# Nanobody design against Cupin from Campylobacterales

Target, Cupin: MEVISWNASSEAFASQKVQIQELAQNAASKEIQIIMPKDALMKEHKAPFAISVQVLSGRIWFEVGGERVEMGALDMVCLDANVAHSLGGLADSILRLSLAKADDTKRINAVLGK

Starting nanobody, numbered sequentially along the chain: QVQLQESGGGLVQAGGSLRLSCAASGSISGNNFTTWYRQAPGKQREWVATMFGNTPPNYASSVEGRFTLSRDNAKNTVYLQMNSLKPEDTAVYYCNLIRRRDDYWGQGTQVTVSS

A model of the two together, with the target as the first chain:
């Protein structure tokens, strides 16, 4: 058993670009760190499987179907497959994204790099 | 305390290659972030590449396809292979290790790419 700490260097936010890193997986899920600098955007997209997004530190906005909410530390949303969503940083934030095991982490790079 | 020592920087012509090394005084095995940053004169430090444990590395778009991050846990060393170097890659390159809640930095190594 190995403990995983989700912290990041303050320098990680200096690029002002969203970064992802898979930190763990098990038989059920993949656990993805998202570095979300203030004002950074993940444009509208959807996942082929159910997901959850939790704010570990900082503050973000999160939008589904025209409804936007703000999320601070410890807040989480759960979405069913194929629900379109977008999010962005209100402050430098560290997020936990949980994906189904069958989901492909590489699709998130397309959301960030296009 | 873990100490990091970068090496392998220098002067190289555009199109050339360099391999940077970051030697750690303690174990780098396990679930740790190993990151390269760089800083050109007058600019903010910018993220280059990150690896977590044994997961595939992630790269800044400006270096993807040209740079390769790897690690040798037996030697406690992280590498950055830099190919197809451009003058825009000129910077001091810094190695960073996040181990649990601890954040360690090297002193940097200068890379200069001439046109």
């Amino acid at each position: 058993m190995e403990v995983i700490s989700w912290n990041a260097s303050s320098e990680a936010f200096a690029s002002q670009k969203v970064q992802i890193q898979e930190l763990a997986q098990n038989a059920a899920s993949k656990e993805i760190q998202i570095i979300m600098p203030k004002d950074a955007l993940m444009k509208e997209h959807k996942a082929p499987f159910a997901i959850s997004v939790q704010v570990l530190s900082g503050r973000i906005w999160f939008e589904v179907g025209g409804e936007r909410v703000e999320m601070g530390a410890l807040d989480m949303v759960c979405l069913d497959a194929n629900v379109a969503h977008s999010l962005g940083g209100l402050a430098d934030s560290i997020l936990r994204l949980s994906l189904a095991k069958a989901d492909d982490t590489k699709r998130i790079n397309a959301v960030l790099g296009k | 305390q873990v100490q990091l020592q970068e090496s392998g920087g220098g002067l190289v012509q555009a199109g050339g290659s360099l391999r940077l090394s970051c030697a750690a005084s303690g174990s780098i095995s396990g679930n740790n972030f190993t990151t390269w940053y760089r800083q050109a004169p007058g600019k903010q430090r910018e993220w280059v590449a990150t690896m977590f444990g044994n997961t595939p590395p992630n790269y800044a778009s400006s270096v993807e396809g040209r740079f390769t991050l790897s690690r040798d846990n037996a030697k406690n060393t992280v590498y950055l292979q830099m190919n197809s170097l451009k003058p825009e890659d000129t910077a001091v390159y810094y190695c960073n290790l996040i181990r649990r809640r601890d954040d360690y930095w090297g002193q940097g190594t200068q890379v200069t790419v001439s046109s």

All structures and outcomes here were computed, not measured by experiment.

## Variant 1

Mutating the binder's Gly30 to Asn, Asn58 to Met and Asp103 to His left its predicted hold on the target looser than the starting design's. No reliable binding position emerged. In CDR2, Asn58 had hydrogen-bonded to the target's Gln21 and Ile20 backbone, which methionine's nonpolar side chain could not be expected to reproduce. The CDR3 residue Asp103 had bonded to target Ser9, while Gly30 in CDR1 only grazed target Glu2. Any of the three could have been responsible.

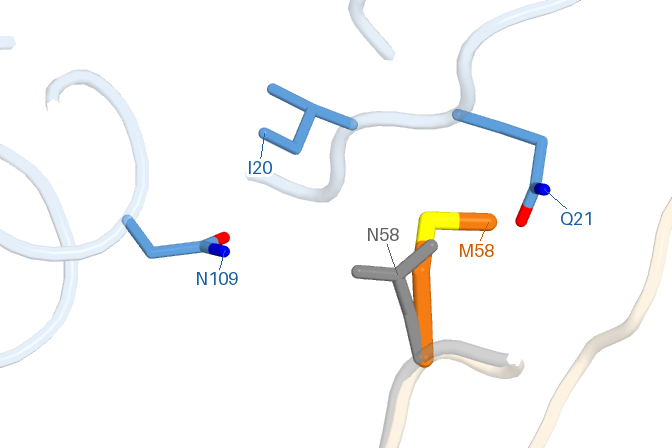
Asn58 to Met overlaid on the earlier pose near target Ile20, Gln21 and Asn109, with the old side chain gray, the new one orange and target residues blue. These views use one predicted model apiece and draw its polar contacts as dashes; the description keeps to bonds found in a majority of the models.

## Variant 2

With Tyr59 to Asp in CDR2, the binder was predicted to engage the target more strongly than the starting design. The tyrosine had made no consistent contact, whereas aspartate formed a salt bridge and a backbone hydrogen bond with the target's C-terminal Lys114. Binder Asn58 gained bonds to target Asn109 and Lys114 but lost its bond to Gln21, and binder Tyr37 lost one to the target's Ala12 backbone. The new charge pairing probably outweighed these losses. Asp59 was carried forward.

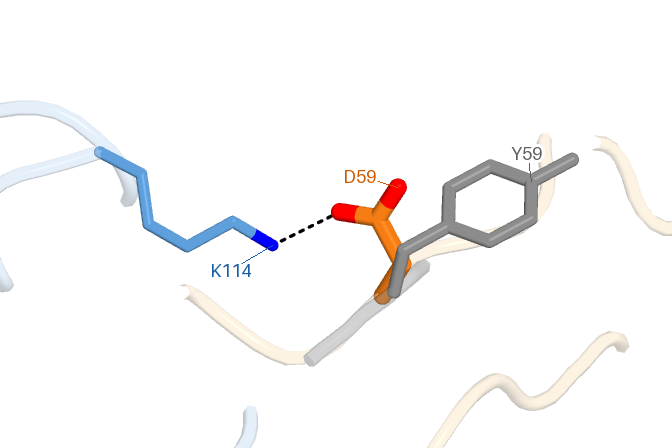
Tyr59 to Asp beside target Lys114.

## Variant 3

The binder was altered by Asn58 to His, Asn96 to Ser and Arg101 to Leu. Its predicted grip was greatly loosened, and its placement became uncertain. The two CDR3 residues had only brushed the target, but Asn58 had bonded to target Ile20, Asn109 and Lys114. A rigid histidine ring may have fitted that site poorly, though this mutation was not tested alone.

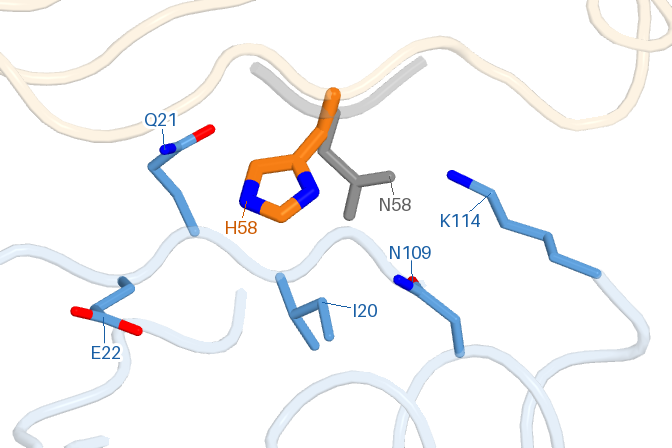
Asn58 to His overlaid on the earlier pose, with target Ile20, Asn109 and Lys114.

## Variant 4

Together, Met51 to His, Asn96 to Glu and Arg100 to Asn were predicted to be highly unfavorable. The binder had no dependable pose. Met51 and Asn96 had been marginal contacts, while Arg100 in CDR3 had rested against target Val3 and bonded through its backbone to target Asn7. The shorter asparagine may have lacked the reach for Val3.

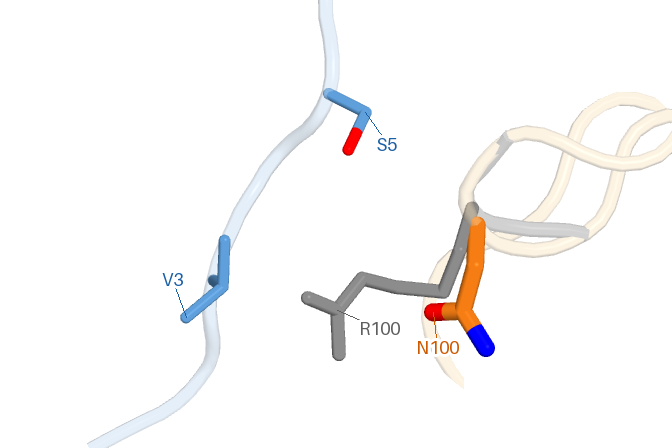
Arg100 to Asn overlaid on the earlier pose near target Val3 and Ser5.

## Variant 5

Phe33 to Pro with Asp103 to His was expected to make a much looser binder than the best design so far. The complex could not be modelled reliably. Asp103 by then scarcely met target Ser9, but Phe33 in CDR1 had lain against target Leu23 and Gln33. Proline removed that aromatic surface and may also have distorted the loop.

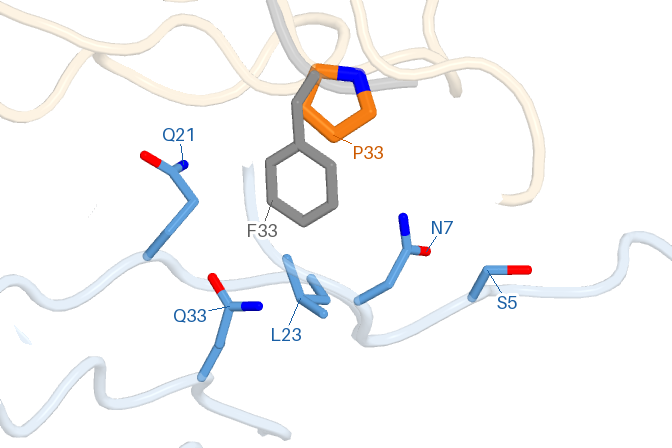
Phe33 to Pro overlaid on the earlier pose near target Leu23 and Gln33.

## Variant 6

Met51 to Lys, Thr55 to Phe and Asn58 to Gln, all in CDR2, left the predicted hold tighter than in the best design so far. Thr55 had hydrogen-bonded to target Gln21 and Glu22, whereas phenylalanine lay along the target strand from Glu22 to Gln25. Gln58 leaned on target Ile20 without the asparagine's hydrogen bonds, and binder Pro56 lost its backbone bond to target Gln21. Position 51 stayed peripheral. Broader packing may have compensated for the lost bonds, and all three mutations were kept.

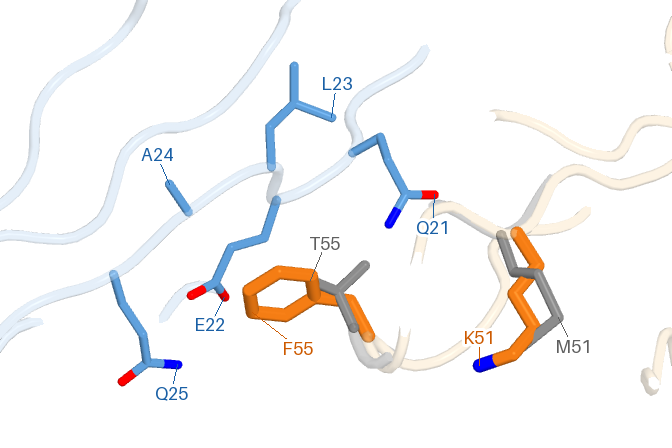
Thr55 to Phe and Met51 to Lys beside target Gln21 through Gln25.

## Variant 7

The Phe55 to Ala variant was predicted to engage the target far less strongly than the best design so far. Alanine's methyl group only skimmed target Gln21 and Glu22, giving up the ring's coverage of Glu22 through Gln25. This suggested that the ring was a major part of the interface.

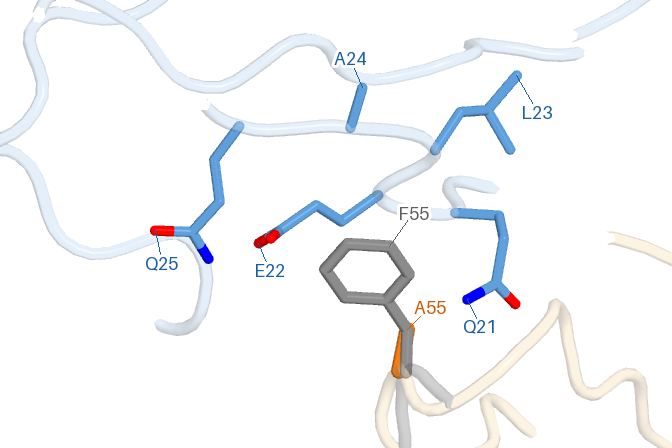
Phe55 to Ala beside target Gln21 through Gln25.

## Variant 8

Changing Arg100 to Lys loosened the binder's modelled grip. Lysine kept the backbone bond to target Asn7 but lost arginine's contact with Val3 and its hydrogen bond to Ser5. Binder Asp103 regained a bond to target Ser9. Since the charge was unchanged, arginine's reach and broad guanidinium group probably mattered.

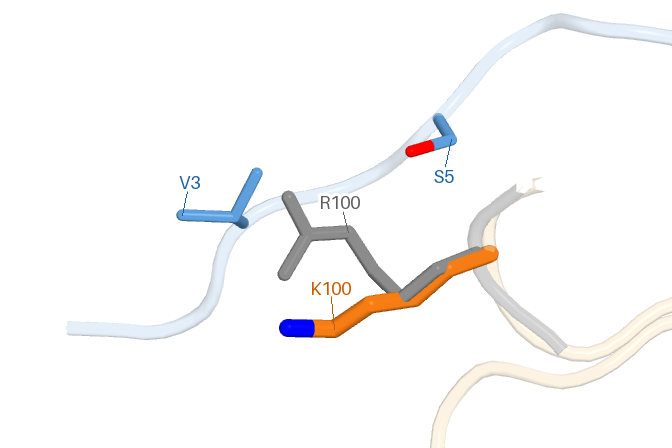
Arg100 to Lys near target Val3 and Ser5.

## Variant 9

Phe55 to Tyr had a strongly unfavorable predicted effect. The ring still covered target Glu22, Leu23 and Ala24, but its packing against Gln25 gave way to a hydrogen bond with that residue's backbone. Binder Asp103 also bonded to target Ser9. These contacts did not explain so large a loss, although partly burying the hydroxyl may have been costly.

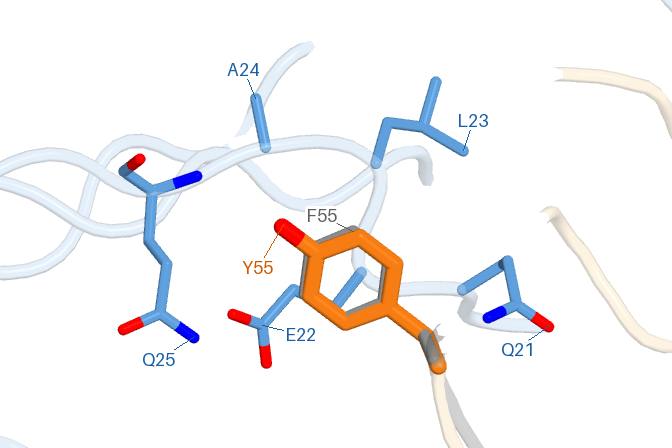
Phe55 to Tyr beside target Glu22 through Gln25.

## Variant 10

Phe33 to Gly, Phe52 to Tyr and Arg100 to Ala were expected to give a far looser binder than the best design so far. No convincing pose was found. Glycine and alanine stripped away side chains that had met target Leu23, Gln33, Val3 and Ser5. In CDR2, Phe52 had contacted target Ile4, Gln21 and Leu23, and the effect of adding a hydroxyl could not be separated from the two truncations.

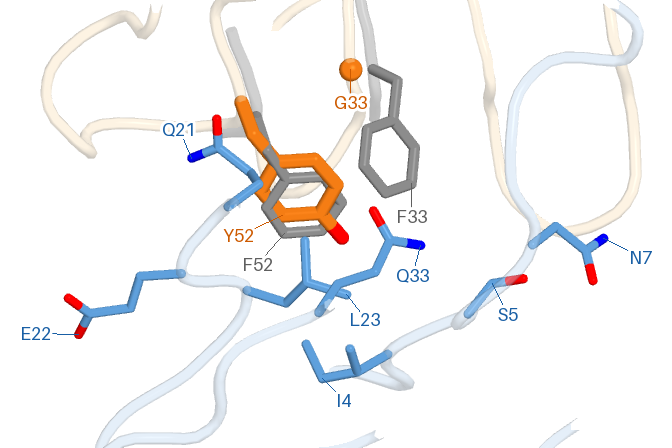
Phe52 to Tyr and Phe33 to Gly, with target Ile4, Gln21, Leu23 and Gln33.

## Variant 11

Asn31 to Ala, Phe33 to Thr and Phe55 to Met left the predicted hold much looser than in the best design so far. The binder's position was again uncertain. Alanine lacked the amide with which Asn31, in CDR1, had bonded to target Glu2. The other mutations removed two rings that flanked target Leu23, so the losses may have compounded.

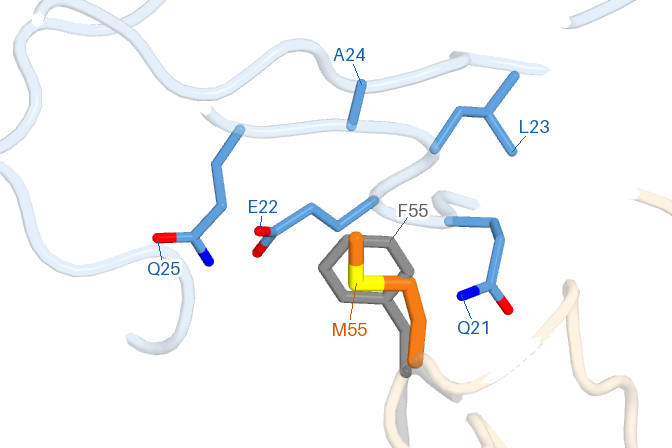
Phe55 to Met beside target Glu22 through Gln25.

## Variant 12

With Phe52 to Tyr and Asp103 to Glu, the binder was predicted to engage the target more strongly than the best design so far. Tyr52 kept the contacts with target Gln21 and Leu23 but lost Ile4. Where Asp103 had hardly reached target Ser9, glutamate, one carbon longer, lay against it and hydrogen-bonded to both Ser9 and Ser10, including the Ser10 backbone. Framework Tyr37 exchanged its contact with target Ala12 for packing and a bond at Ser9. This polar network was the likelier source of the gain, though neither mutation was isolated. Both were carried forward.

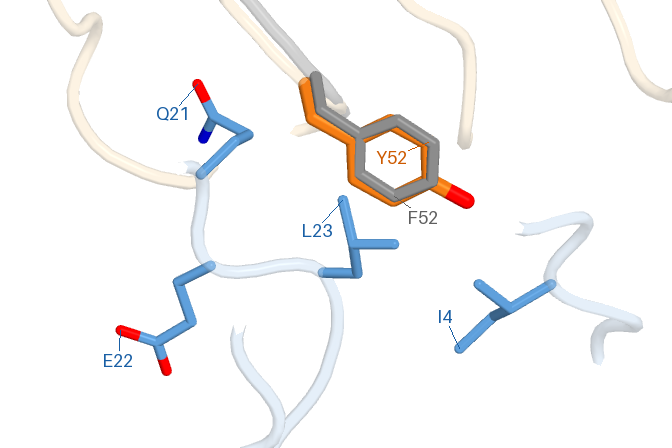
Phe52 to Tyr near target Ile4, Gln21 and Leu23.

## Variant 13

The binder was altered by Tyr52 to Glu, Phe55 to Val and Glu103 to Asp. Its predicted grip was sharply loosened, leaving no trustworthy pose. A charged side chain and a small branched one replaced the rings over target Gln21 through Gln25, and the shorter acid probably reached target Ser9 and Ser10 less well.

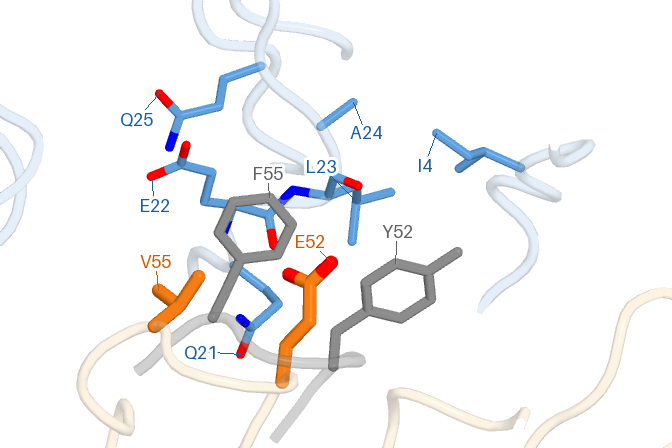
Tyr52 to Glu and Phe55 to Val overlaid on the earlier pose, with target Ile4 and Gln21 through Gln25.

## Variant 14

Arg100 to Pro was unfavorable for predicted binding. Proline touched target Ser5 but gave up the hydrogen bond to it and the contact with Val3. Binder Tyr37 shifted from target Ser9 back to Ala12, and binder Glu103 lost its bond to the target's Ser10 backbone, suggesting that the disturbance spread beyond the mutated site.

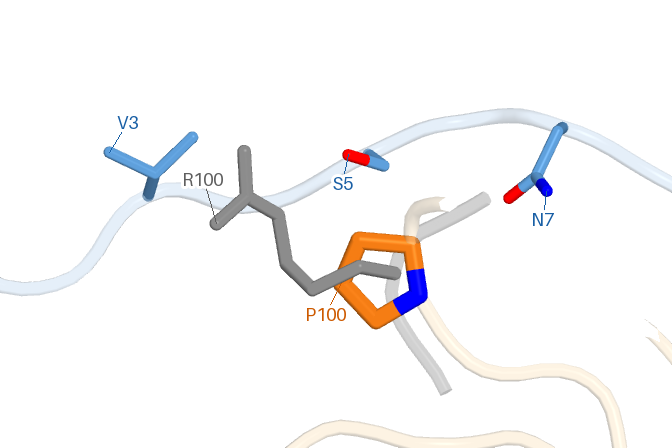
Arg100 to Pro near target Val3, Ser5 and Asn7.

## Variant 15

Gly53 to Arg in CDR2 was expected to make a looser binder than the best design so far. Glycine had made no lasting contact. Arginine added a salt bridge to target Glu2 and a bond to the Leu23 backbone, and binder Asn31 gained a bond to the target's Val3 backbone. The contacts did not explain the decline, but the loop may have needed glycine's flexibility.

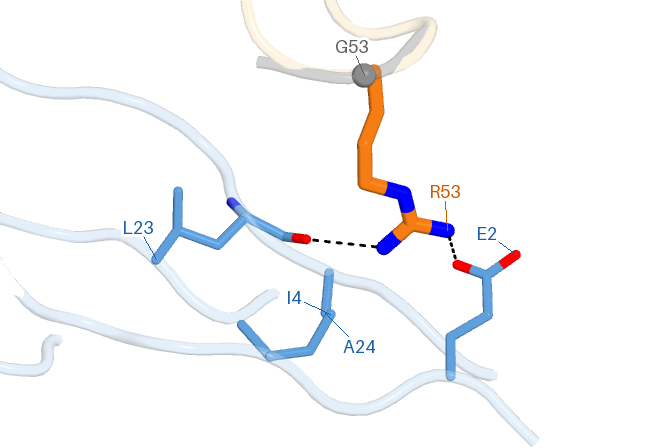
Gly53 to Arg near target Glu2 and Leu23.

## Variant 16

Thr50 to Ser with Ile98 to His left the predicted hold looser than in the best design so far. Position 50 remained at the fringe of target Gln21. In CDR3, histidine widened isoleucine's contact with target Ser9 to include Asn7 and Ala8, and binder Phe33 gained contact with target Gln21. However, binder Tyr37 no longer packed against target Ser9, and binder Arg100 touched target Ser5 without bonding to it. The ring may have crowded its neighbors.

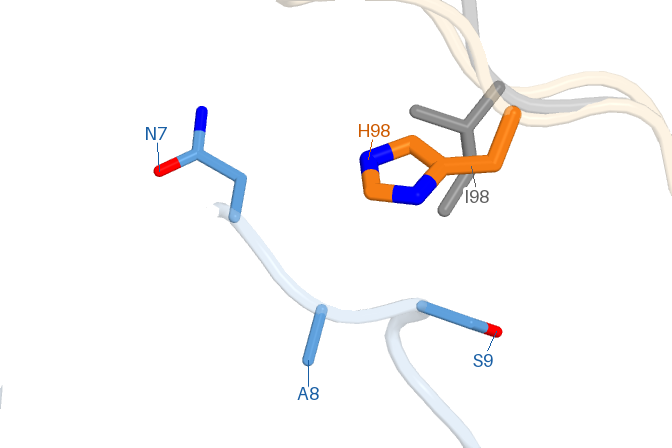
Ile98 to His beside target Asn7, Ala8 and Ser9.

## Final design

Variant 12 was the best overall: QVQLQESGGGLVQAGGSLRLSCAASGSISGNNFTTWYRQAPGKQREWVATKYGNFPPQDASSVEGRFTLSRDNAKNTVYLQMNSLKPEDTAVYYCNLIRRRDEYWGQGTQVTVSS

It carried Met51 to Lys, Phe52 to Tyr, Thr55 to Phe, Asn58 to Gln, Tyr59 to Asp and Asp103 to Glu. It was predicted to bind far better than the starting design, with moderate confidence in the modelled interface.

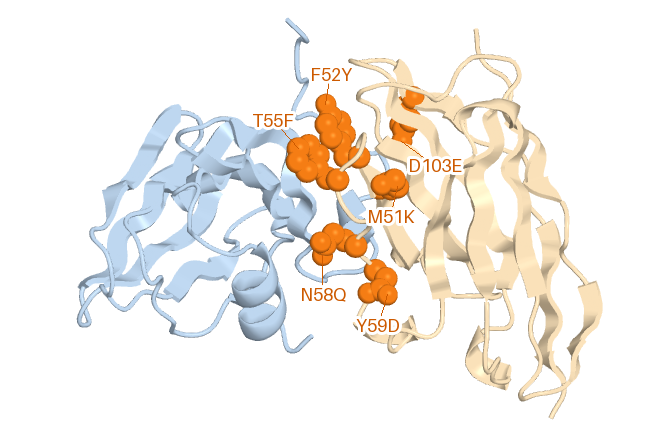
The final complex, with the target pale blue, the binder pale orange and side chains that differ from the start as orange spheres.

## What the predictions favored

Along the target's Gln21 to Gln25 strand, the predictions favored aromatic binder residues: Phe33, Tyr52 and above all Phe55, where both alanine and tyrosine were costly. Position 33 was only ever changed alongside other mutations, so its evidence was weaker.

Elsewhere they favored polar binder side chains of suitable length and charge: Asp59 for target Lys114, Glu103 for target Ser9 and Ser10, and Arg100 for target Val3 and Ser5. In the final model, the amides of binder Asn31 and Gln58 met target Glu2 and Asn109, while framework Tyr37, Arg45, Trp47 and Trp105 supplied untested contacts around target Ser9, Glu11, Ser15 and Gln19.

The predictions argued against removing the rings, replacing Arg100 even with lysine, putting arginine in place of Gly53, and pairing Ser50 with His98. Extra hydrogen bonds or salt bridges did not by themselves ensure tighter predicted binding.